The sulfur carrier protein ThiS from Desulfobulbales posed a problem of mixed chemistry. Its exposed hydrophobic side chains lay among acidic, basic and glycine-rich segments, so an antibody Fv had to cover nonpolar surface while accommodating charges of both signs.

ThiS sequence: MEIYINGKPEETGPSNIHQLVDKKGLKADSLVVELNRQIIKQTQWHEVHLQDGDRLELLSFVGGG

Starting Fv: VH: QVQLQQSGPRLVRPSQTLSLTCAISGDSVSTDGDIWSWIRQSPSRGLEWLGRTIYVDKWFNDYAVSVKSRITVNPDTSRNQFTLQLNSVTPEDTALYYCARFRVVEGQYYFDYWGQGTLVTVSS VL: QSALTQPASVSGSPGQSITISCTGTSSNIGNRDEVSWYQQHPDKAPKVLLYDVSERPSGVSSRFSGSKSGNTASLTISGLQAEDQADYHCSSADDHMNQVFGGGTKLTVL

The two are predicted to dock like this:
């Protein structure tokens, strides 16, 4: 299936958000994930499955304070 | 509805820290998915996004590459405001500074509320 | 240098239609639908006219319309009026969801 990650098209197999983040080697504690213009909380990443045409934004942040 | 009221000094000396405050009414700085941003405007560069803070179970910050080494945006839940600190300013930091709300929740992708603007001059 | 390219100025007469372009890349315009437009009168903060390329917030006149083709978004103002004289800014997201702006377009109504 084709999805868009940070505005770029990528071909991927069936995956939930947790698996995608792991595959990309990203640190979950510094990441905000938006799927189809909705922020998906980290506790929901394993329950949310990607679909063809999905738009995913992976935002790396430094914790503020 | 939502209002953003800015405050802070209008004249800052080179090498010092520019500090501005944006007070929020009609919303909370810690509302999930509301992004609180600083944007500046100058004749030579137009509108320039500087940085943001957002709360999603914890606080996150993100900053424009051009200022990343010098900028801090701090939320303050007890006063319902957020601040801009820009260190080591030069005359190139002279600009009209705005705070603004940007929403990603509910499919909105625009700055819907803006502060009144603060013209900051960096000069000796 | 702005991430999005707009003409520096455009002009039109009352009653005419004008179009302002906003050109970016595939990553900030072509493959995205998060394009917004802001109107800014002198000494005022910007005010959103359009979001998601063509959507109008409540209270924005239907004289303002938007479209996108390839890497170029367009704002069209029909039935031009004197109060439309202002600066117009396009905006979109970059690869990191940071907002990027065009350089702005000054519209003169003659």
């Amino acid at each position: 299936m084709e999805i868009y990650i940070n505005g770029k098209p990528e071909e991927t197999g069936p995956s939930n958000i947790h698996q995608l983040v792991d595959k990309k080697g990203l640190k979950a504690d510094s990441l905000v994930v938006e799927l189809n213009r909705q922020i998906i909380k980290q506790t929901q990443w394993h329950e949310v499955h990607l679909q063809d045409g999905d738009r995913l934004e992976l935002l790396s942040f430094v914790g503020g304070g | 509805q939502v209002q953003l009221q800015q405050s802070g000094p209008r004249l800052v000396r080179p090498s010092q820290t520019l500090s501005l405050t944006c007070a929020i009414s009609g919303d909370s700085v810690s509302t999930d998915g509301d992004i609180w941003s600083w944007i500046r405007q100058s004749p030579s560069r137009g509108l320039e996004w500087l940085g943001r803070t957002i709360y999603v179970d914890k606080w996150f910050n993100d900053y424009a590459v051009s200022v990343k080494s010098r900028i801090t945006v701090n939320p303050d839940t007890s006063r319902n405001q957020f601040t801009l600190q820009l260190n080591s300013v030069t005359p190139e930091d002279t600009a009209l500074y705005y705070c603004a709300r940007f929403r990603v929740v509910e499919g909105q992708y625009y700055f819907d509320y803006w502060g009144q603007g603060t013209l900051v001059t960096v000069s000796s | 240098q702005s991430a999005l390219t707009q003409p520096a100025s455009v002009s039109g007469s009352p009653g005419q239609s004008i179009t302002i372009s906003c050109t970016g890349t595939s990553s900030n315009i072509g493959n995205r639908d998060e394009v917004s437009w802001y109107q800014q009168h002198p000494d005022k903060a910007p005010k959103v006219l359009l979001y998601d390329v063509s959507e109008r917030p409540s209270g924005v006149s239907s004289r303002f319309s938007g479209s996108k083709s390839g890497n170029t978004a367009s704002l069209t103002i029909s039935g031009l009026q004197a109060e439309d004289q202002a600066d117009y800014h396009c905006s979109s997201a970059d690869d990191h969801m940071n907002q990027v702006f065009g350089g702005g377009t000054k519209l003169t109504v003659l």

Every structure, gain, loss and tie described here was computed rather than measured. Numbering is sequential along each chain. Antibody residues are marked VH or VL, and all others belong to ThiS. Each variant was built on the baseline, the best design up to that point.

VH V105N replaced a CDR-H3 valine that had no steady contact with ThiS. The variant's predicted affinity was higher than that of the starting Fv, and it became the baseline. The asparagine hydrogen-bonded to the backbone of Ile39, which plausibly outweighed a lost salt bridge between VL Glu34 and Arg37.

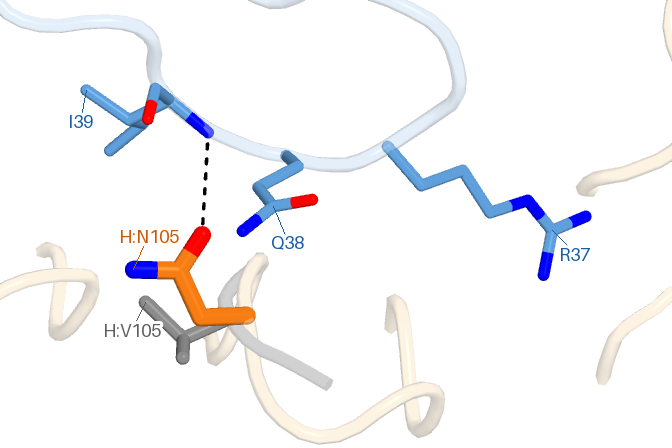
VH V105N beside Arg37, Gln38 and Ile39, with the old side chain gray, the new one orange and ThiS residues blue. Throughout, dashed lines are the polar contacts of just the one model drawn; the text counts only contacts that most of the models share.

VH N105F exchanged that hydrogen-bonding asparagine for an aromatic residue. Once it was introduced, the Fv became a weaker binder in the prediction. The ring packed on Ile39, but apparently could not make up for the polar contact.

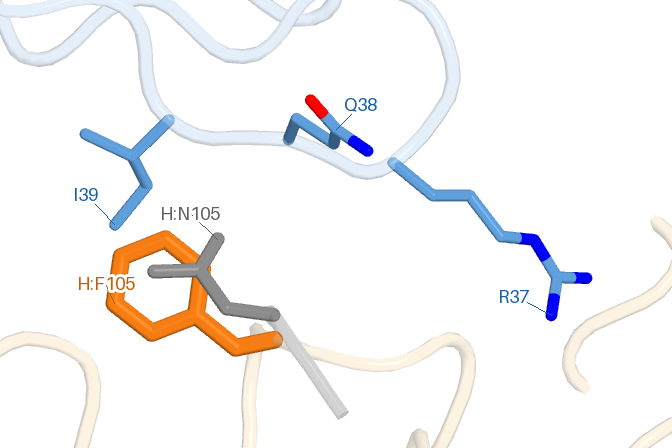
VH N105F beside Arg37, Gln38 and Ile39.

VH G33P + VL R32D altered a glycine that grazed Ile39 and an arginine that bonded to the Asn6 backbone and paired with Glu57. Binding was computed to be far looser than the baseline's, and no reliable pose emerged. Proline may have distorted CDR-H1, or aspartate may have repelled Glu57.

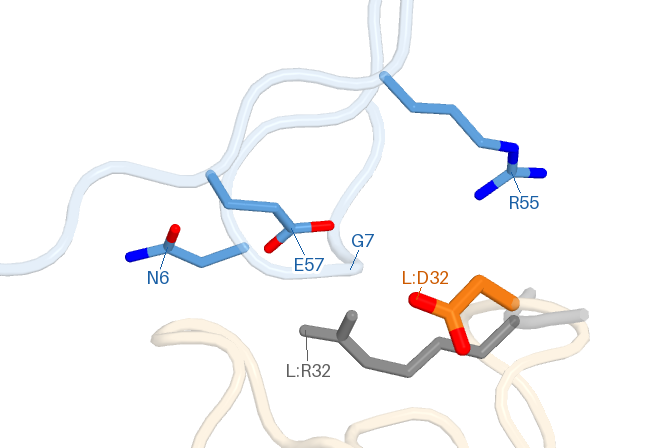
VL R32D, laid onto the baseline pose, near Asn6, Gly7, Arg55 and Glu57.

VH N105T + VL D95L replaced the asparagine bonded to Ile39 and a CDR-L3 aspartate paired with Lys8. Per the model, recognition was probably left intact, and the baseline stayed. Threonine only brushed Arg37 and Ile39, but new hydrogen bonds, from the leucine's backbone to Asn6 and from the VH Gly107 backbone to Arg37, may have compensated.

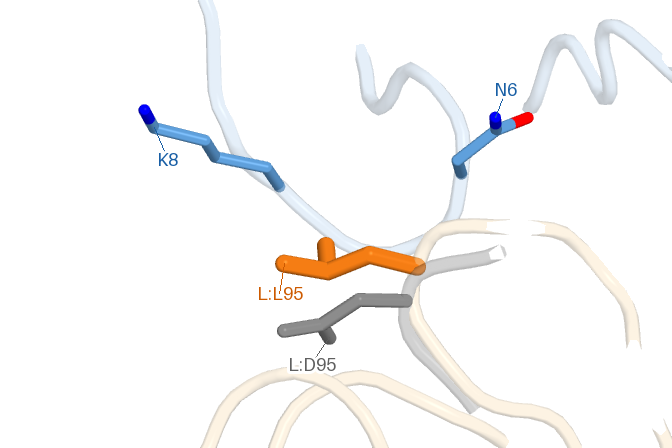
VL D95L beside Asn6 and Lys8.

VL D52S + VL D94Y removed two aspartates, the first salt-bridged to Arg37 and the second just reaching Asn6. Predicted affinity fell below the baseline's. Serine scarcely met Arg37, tyrosine found no steady partner, and the pose shifted, separating VL Asn31 from Tyr4 and Arg55. The lost charge pair was a plausible cause, though it was not tested alone.

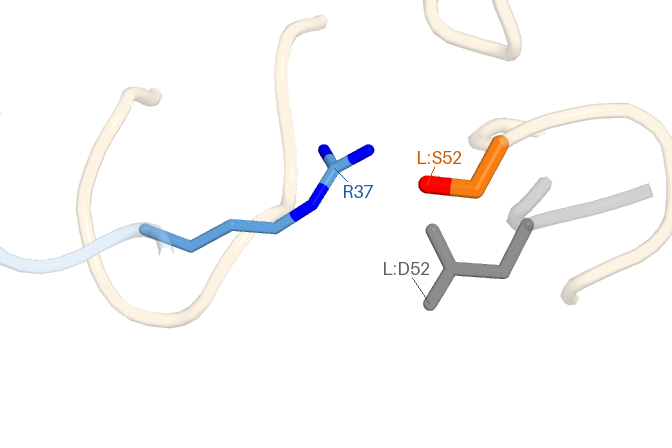
VL D52S beside Arg37.

VH V56M lengthened a CDR-H2 side chain that rested on Val32 and Ile39. With methionine in place, modelled binding weakened. It packed on Ile39 and Lys41 but left Val32, suggesting that the compact, branched valine fitted this patch better.

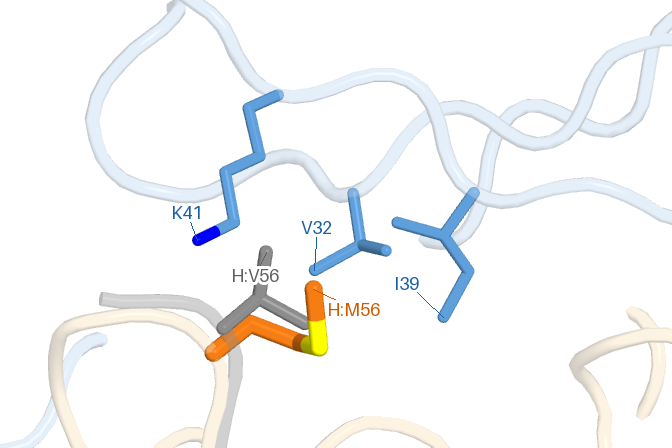
VH V56M among Val32, Ile39 and Lys41.

VL N31S + VL E34Y changed a CDR-L1 asparagine that touched Tyr4 and Arg55, and a glutamate that lay close to Glu57. The computation indicated tighter binding, and both substitutions entered the baseline. Serine only skimmed Asn6 and Gly7, whereas tyrosine packed on Glu57 and hydrogen-bonded to it. Exchanging a repelling carboxylate for a donor probably helped, although its share was not isolated and VL Arg32 lost its bridge to Glu57.

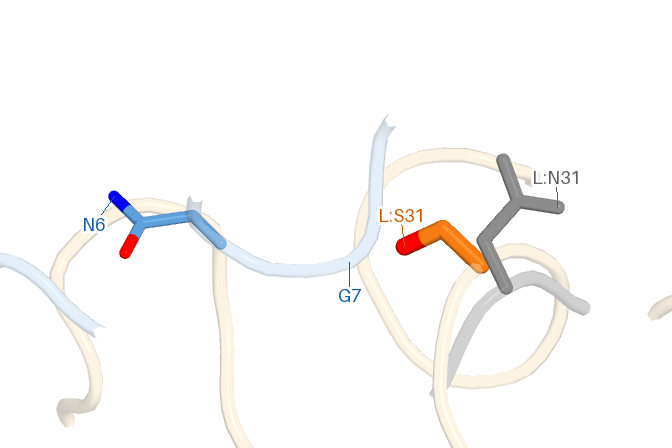
VL N31S near Asn6 and Gly7, with the old binder laid onto the new pose.

VH D57S + VH G107S replaced an aspartate paired with Lys41 and a glycine whose backbone bonded to Arg37. The model suggested essentially unchanged recognition, so neither was kept. The Lys41 bridge disappeared, as did that between VL Asp52 and Arg37. In possible compensation, VH Ser107 hydrogen-bonded to ThiS Glu34 and packed on Arg37, and VH Lys58 paired with Asp29.

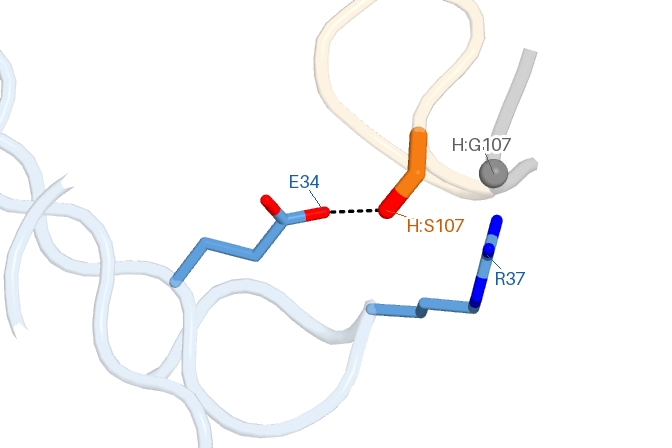
VH G107S beside ThiS Glu34 and Arg37.

VH R52I replaced a CDR-H2 arginine that lay against Phe61. Predicted affinity seemed about the same, and the baseline stood. Isoleucine also packed on Phe61, implying that this contact relied on nonpolar surface more than on charge.

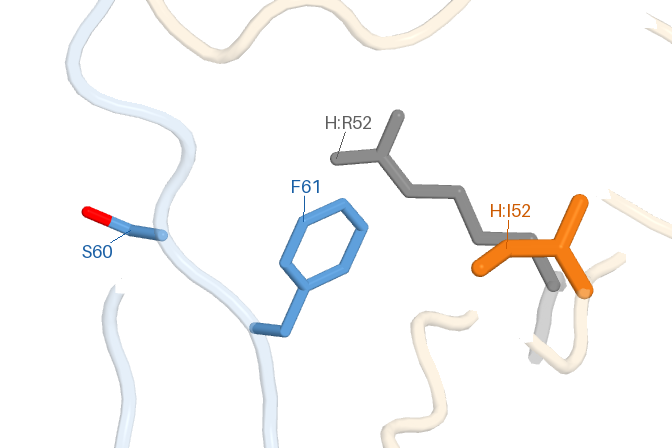
VH R52I beside Ser60 and Phe61.

VH N61T + VH V104L changed an asparagine bonded backbone to backbone with Gly64, and a valine resting on ThiS Glu34 and Ile39. Once both were introduced, the Fv became a tighter predicted binder and the new baseline. Threonine preserved the backbone bond, while leucine kept the valine's contacts and also reached Leu59. The added hydrophobic burial may have contributed, as may the restored bridge from VL Arg32 to Glu57, even though VH Asn105 lost its bond to Ile39.

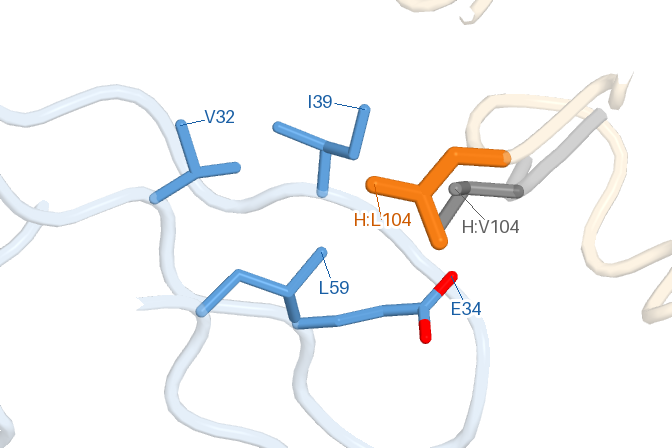
VH V104L among ThiS Val32, Glu34, Ile39 and Leu59.

VH F60R + VL R32I removed a ring covering Ser30, Val32 and Phe61, and an arginine engaging Asn6, Gly7 and Glu57. Computed binding was on par with the baseline, which was retained. The new arginine still packed on Val32 and Phe61 and added a hydrogen bond to the Asp29 backbone. This perhaps offset the losses at the isoleucine, which touched only Asn6.

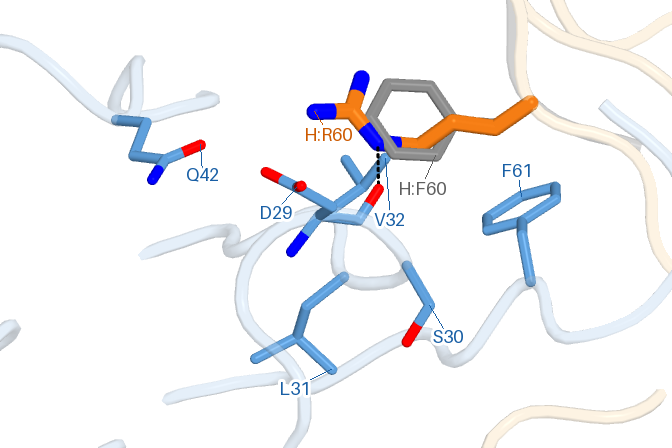
VH F60R near Asp29, Ser30, Val32 and Phe61.

VL Y34W enlarged the tyrosine that packed on Arg37 and Glu57 and hydrogen-bonded to the latter. Per the model, this probably impaired recognition. Tryptophan kept only the packing on Glu57, which suggested that the phenol's shape and hydroxyl mattered more than aromatic area.

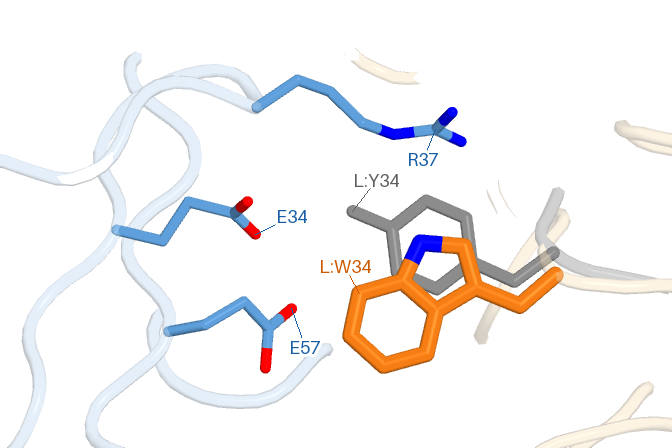
VL Y34W near ThiS Glu34, Arg37 and Glu57.

VL Y34N + VL D52R replaced the same tyrosine along with the aspartate paired with Arg37. The variant's predicted affinity was lower than the baseline's. Asparagine made no lasting contact, and arginine brought a positive charge close to Arg37. Either could have accounted for the decline.

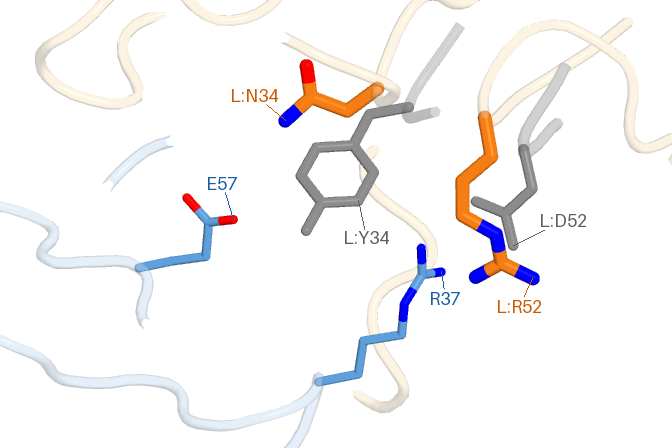
VL Y34N + VL D52R beside Arg37 and Glu57.

VH F60L put a smaller hydrophobe in place of the ring over Ser30, Val32 and Phe61. The Fv became neither tighter nor weaker in modelled binding, and phenylalanine stayed. Leucine held Ser30 and Phe61 without reaching Val32, so an aromatic ring seemed dispensable here.

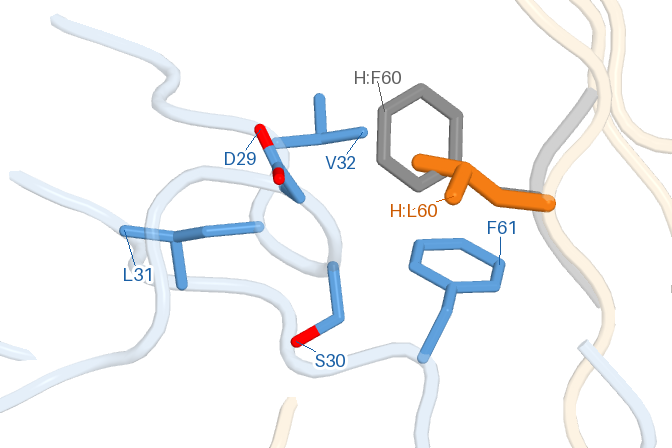
VH F60L near Ser30, Val32 and Phe61.

VH R52Y + VL N98R changed the arginine lying on Phe61 and a CDR-L3 asparagine with no steady contact. Binding was computed to be tighter, and the pair was carried forward. Tyrosine packed on Phe61, while the new arginine merely grazed Val62. Elsewhere, VH Asn105 regained its bond to Ile39, VH Glu106 bonded backbone to backbone with Arg37, and VL Asp95 bonded to Asn6, although some packing on Val32, Phe61 and Gly63 was lost. Contact between the rings or these distant adjustments might explain the gain, and neither substitution could be credited alone.

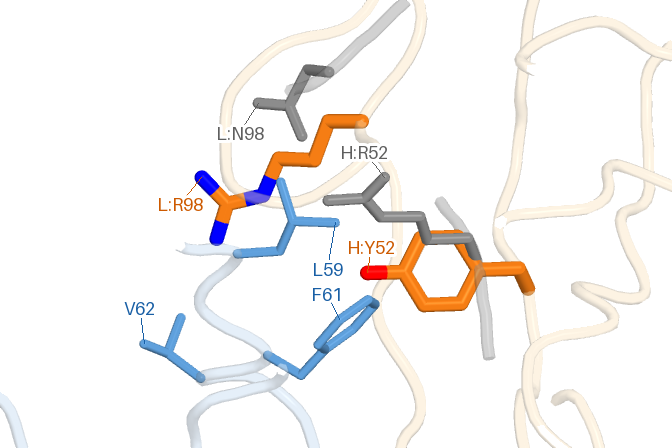
VH R52Y + VL N98R around Leu59, Phe61 and Val62.

VH T61V swapped hydroxyl for methyl in a threonine that hydrogen-bonded to the Gly63 backbone and, through its own backbone, to Gly64. The model indicated that recognition probably remained intact, and the baseline was unchanged. Valine packed on Gly64 with neither bond, suggesting that bonds to this presumably flexible tail were worth little.

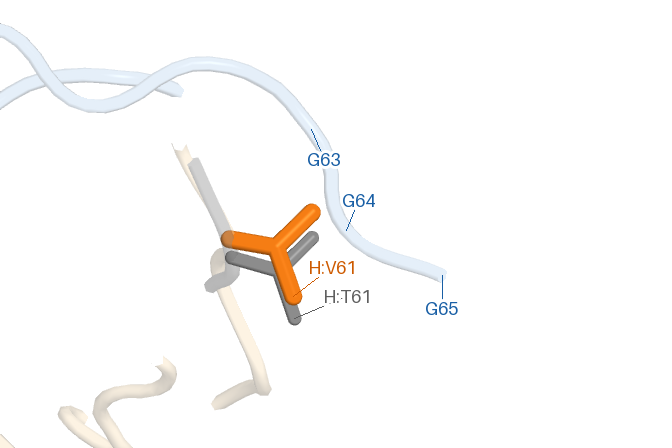
VH T61V beside Gly63, Gly64 and Gly65.

VH V56F + VH Y109L replaced the valine on Val32 and Ile39, and a CDR-H3 tyrosine that hydrogen-bonded to ThiS Glu34 and packed on it and Arg37. Predicted affinity dropped far below the baseline's. Phenylalanine kept the valine's partners and added Lys41, leucine hardly reached ThiS Glu34, and hydrogen bonds to the Asp29 and Ile39 backbones vanished. Crowding by the new ring and loss of the tyrosine's contacts may both have contributed.

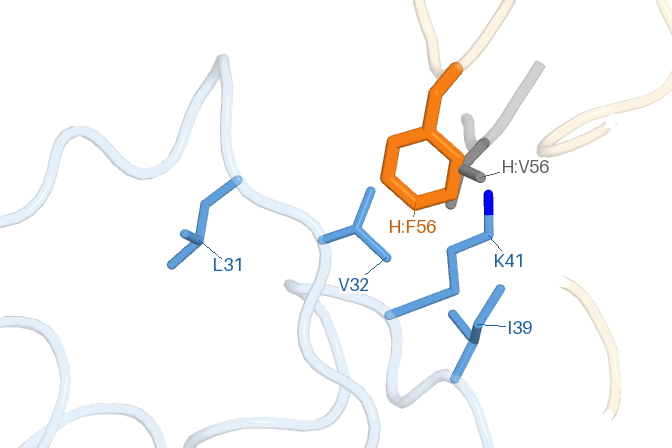
VH V56F among Leu31, Val32, Ile39 and Lys41.

The best design overall carried VH R52Y + N61T + V104L + V105N and VL N31S + E34Y + N98R. Its interface was modelled with confidence, and its predicted binding ranked far above that of the starting Fv.

Final Fv: VH: QVQLQQSGPRLVRPSQTLSLTCAISGDSVSTDGDIWSWIRQSPSRGLEWLGYTIYVDKWFTDYAVSVKSRITVNPDTSRNQFTLQLNSVTPEDTALYYCARFRLNEGQYYFDYWGQGTLVTVSS VL: QSALTQPASVSGSPGQSITISCTGTSSNIGSRDYVSWYQQHPDKAPKVLLYDVSERPSGVSSRFSGSKSGNTASLTISGLQAEDQADYHCSSADDHMRQVFGGGTKLTVL

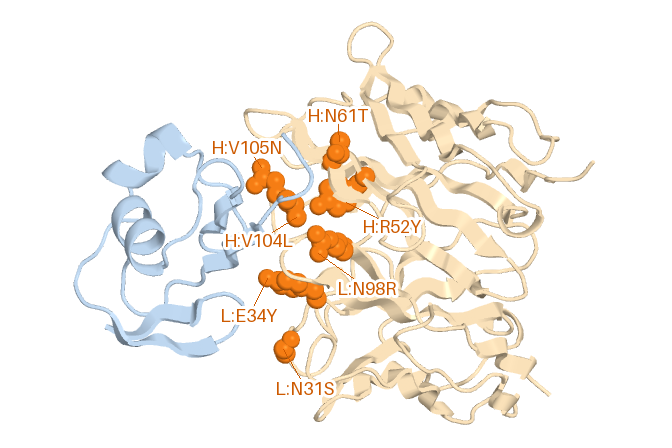
The final complex, with ThiS pale blue, the Fv pale orange and side chains that differ from the start shown as orange spheres.

Taken together, the predictions favored a closely fitted hydrophobic center: a compact valine at VH 56 on Val32 and Ile39, leucine at VH 104 reaching Leu59, and tyrosine at VH 52 on Phe61, though the latter two arrived in paired substitutions. Around it they favored matched polar partners, namely tyrosines at VL 34 and VH 109 for ThiS Glu57 and Glu34 respectively, aspartate at VL 52 for Arg37, and a small polar residue at VH 105 beside the Ile39 backbone. VH 60 and VH 61 tolerated varied chemistry. The disfavored variants added bulk at VH 56 or VH 105, gave up either glutamate-binding tyrosine, put proline at VH 33, or placed like charges near Arg37 or Glu57.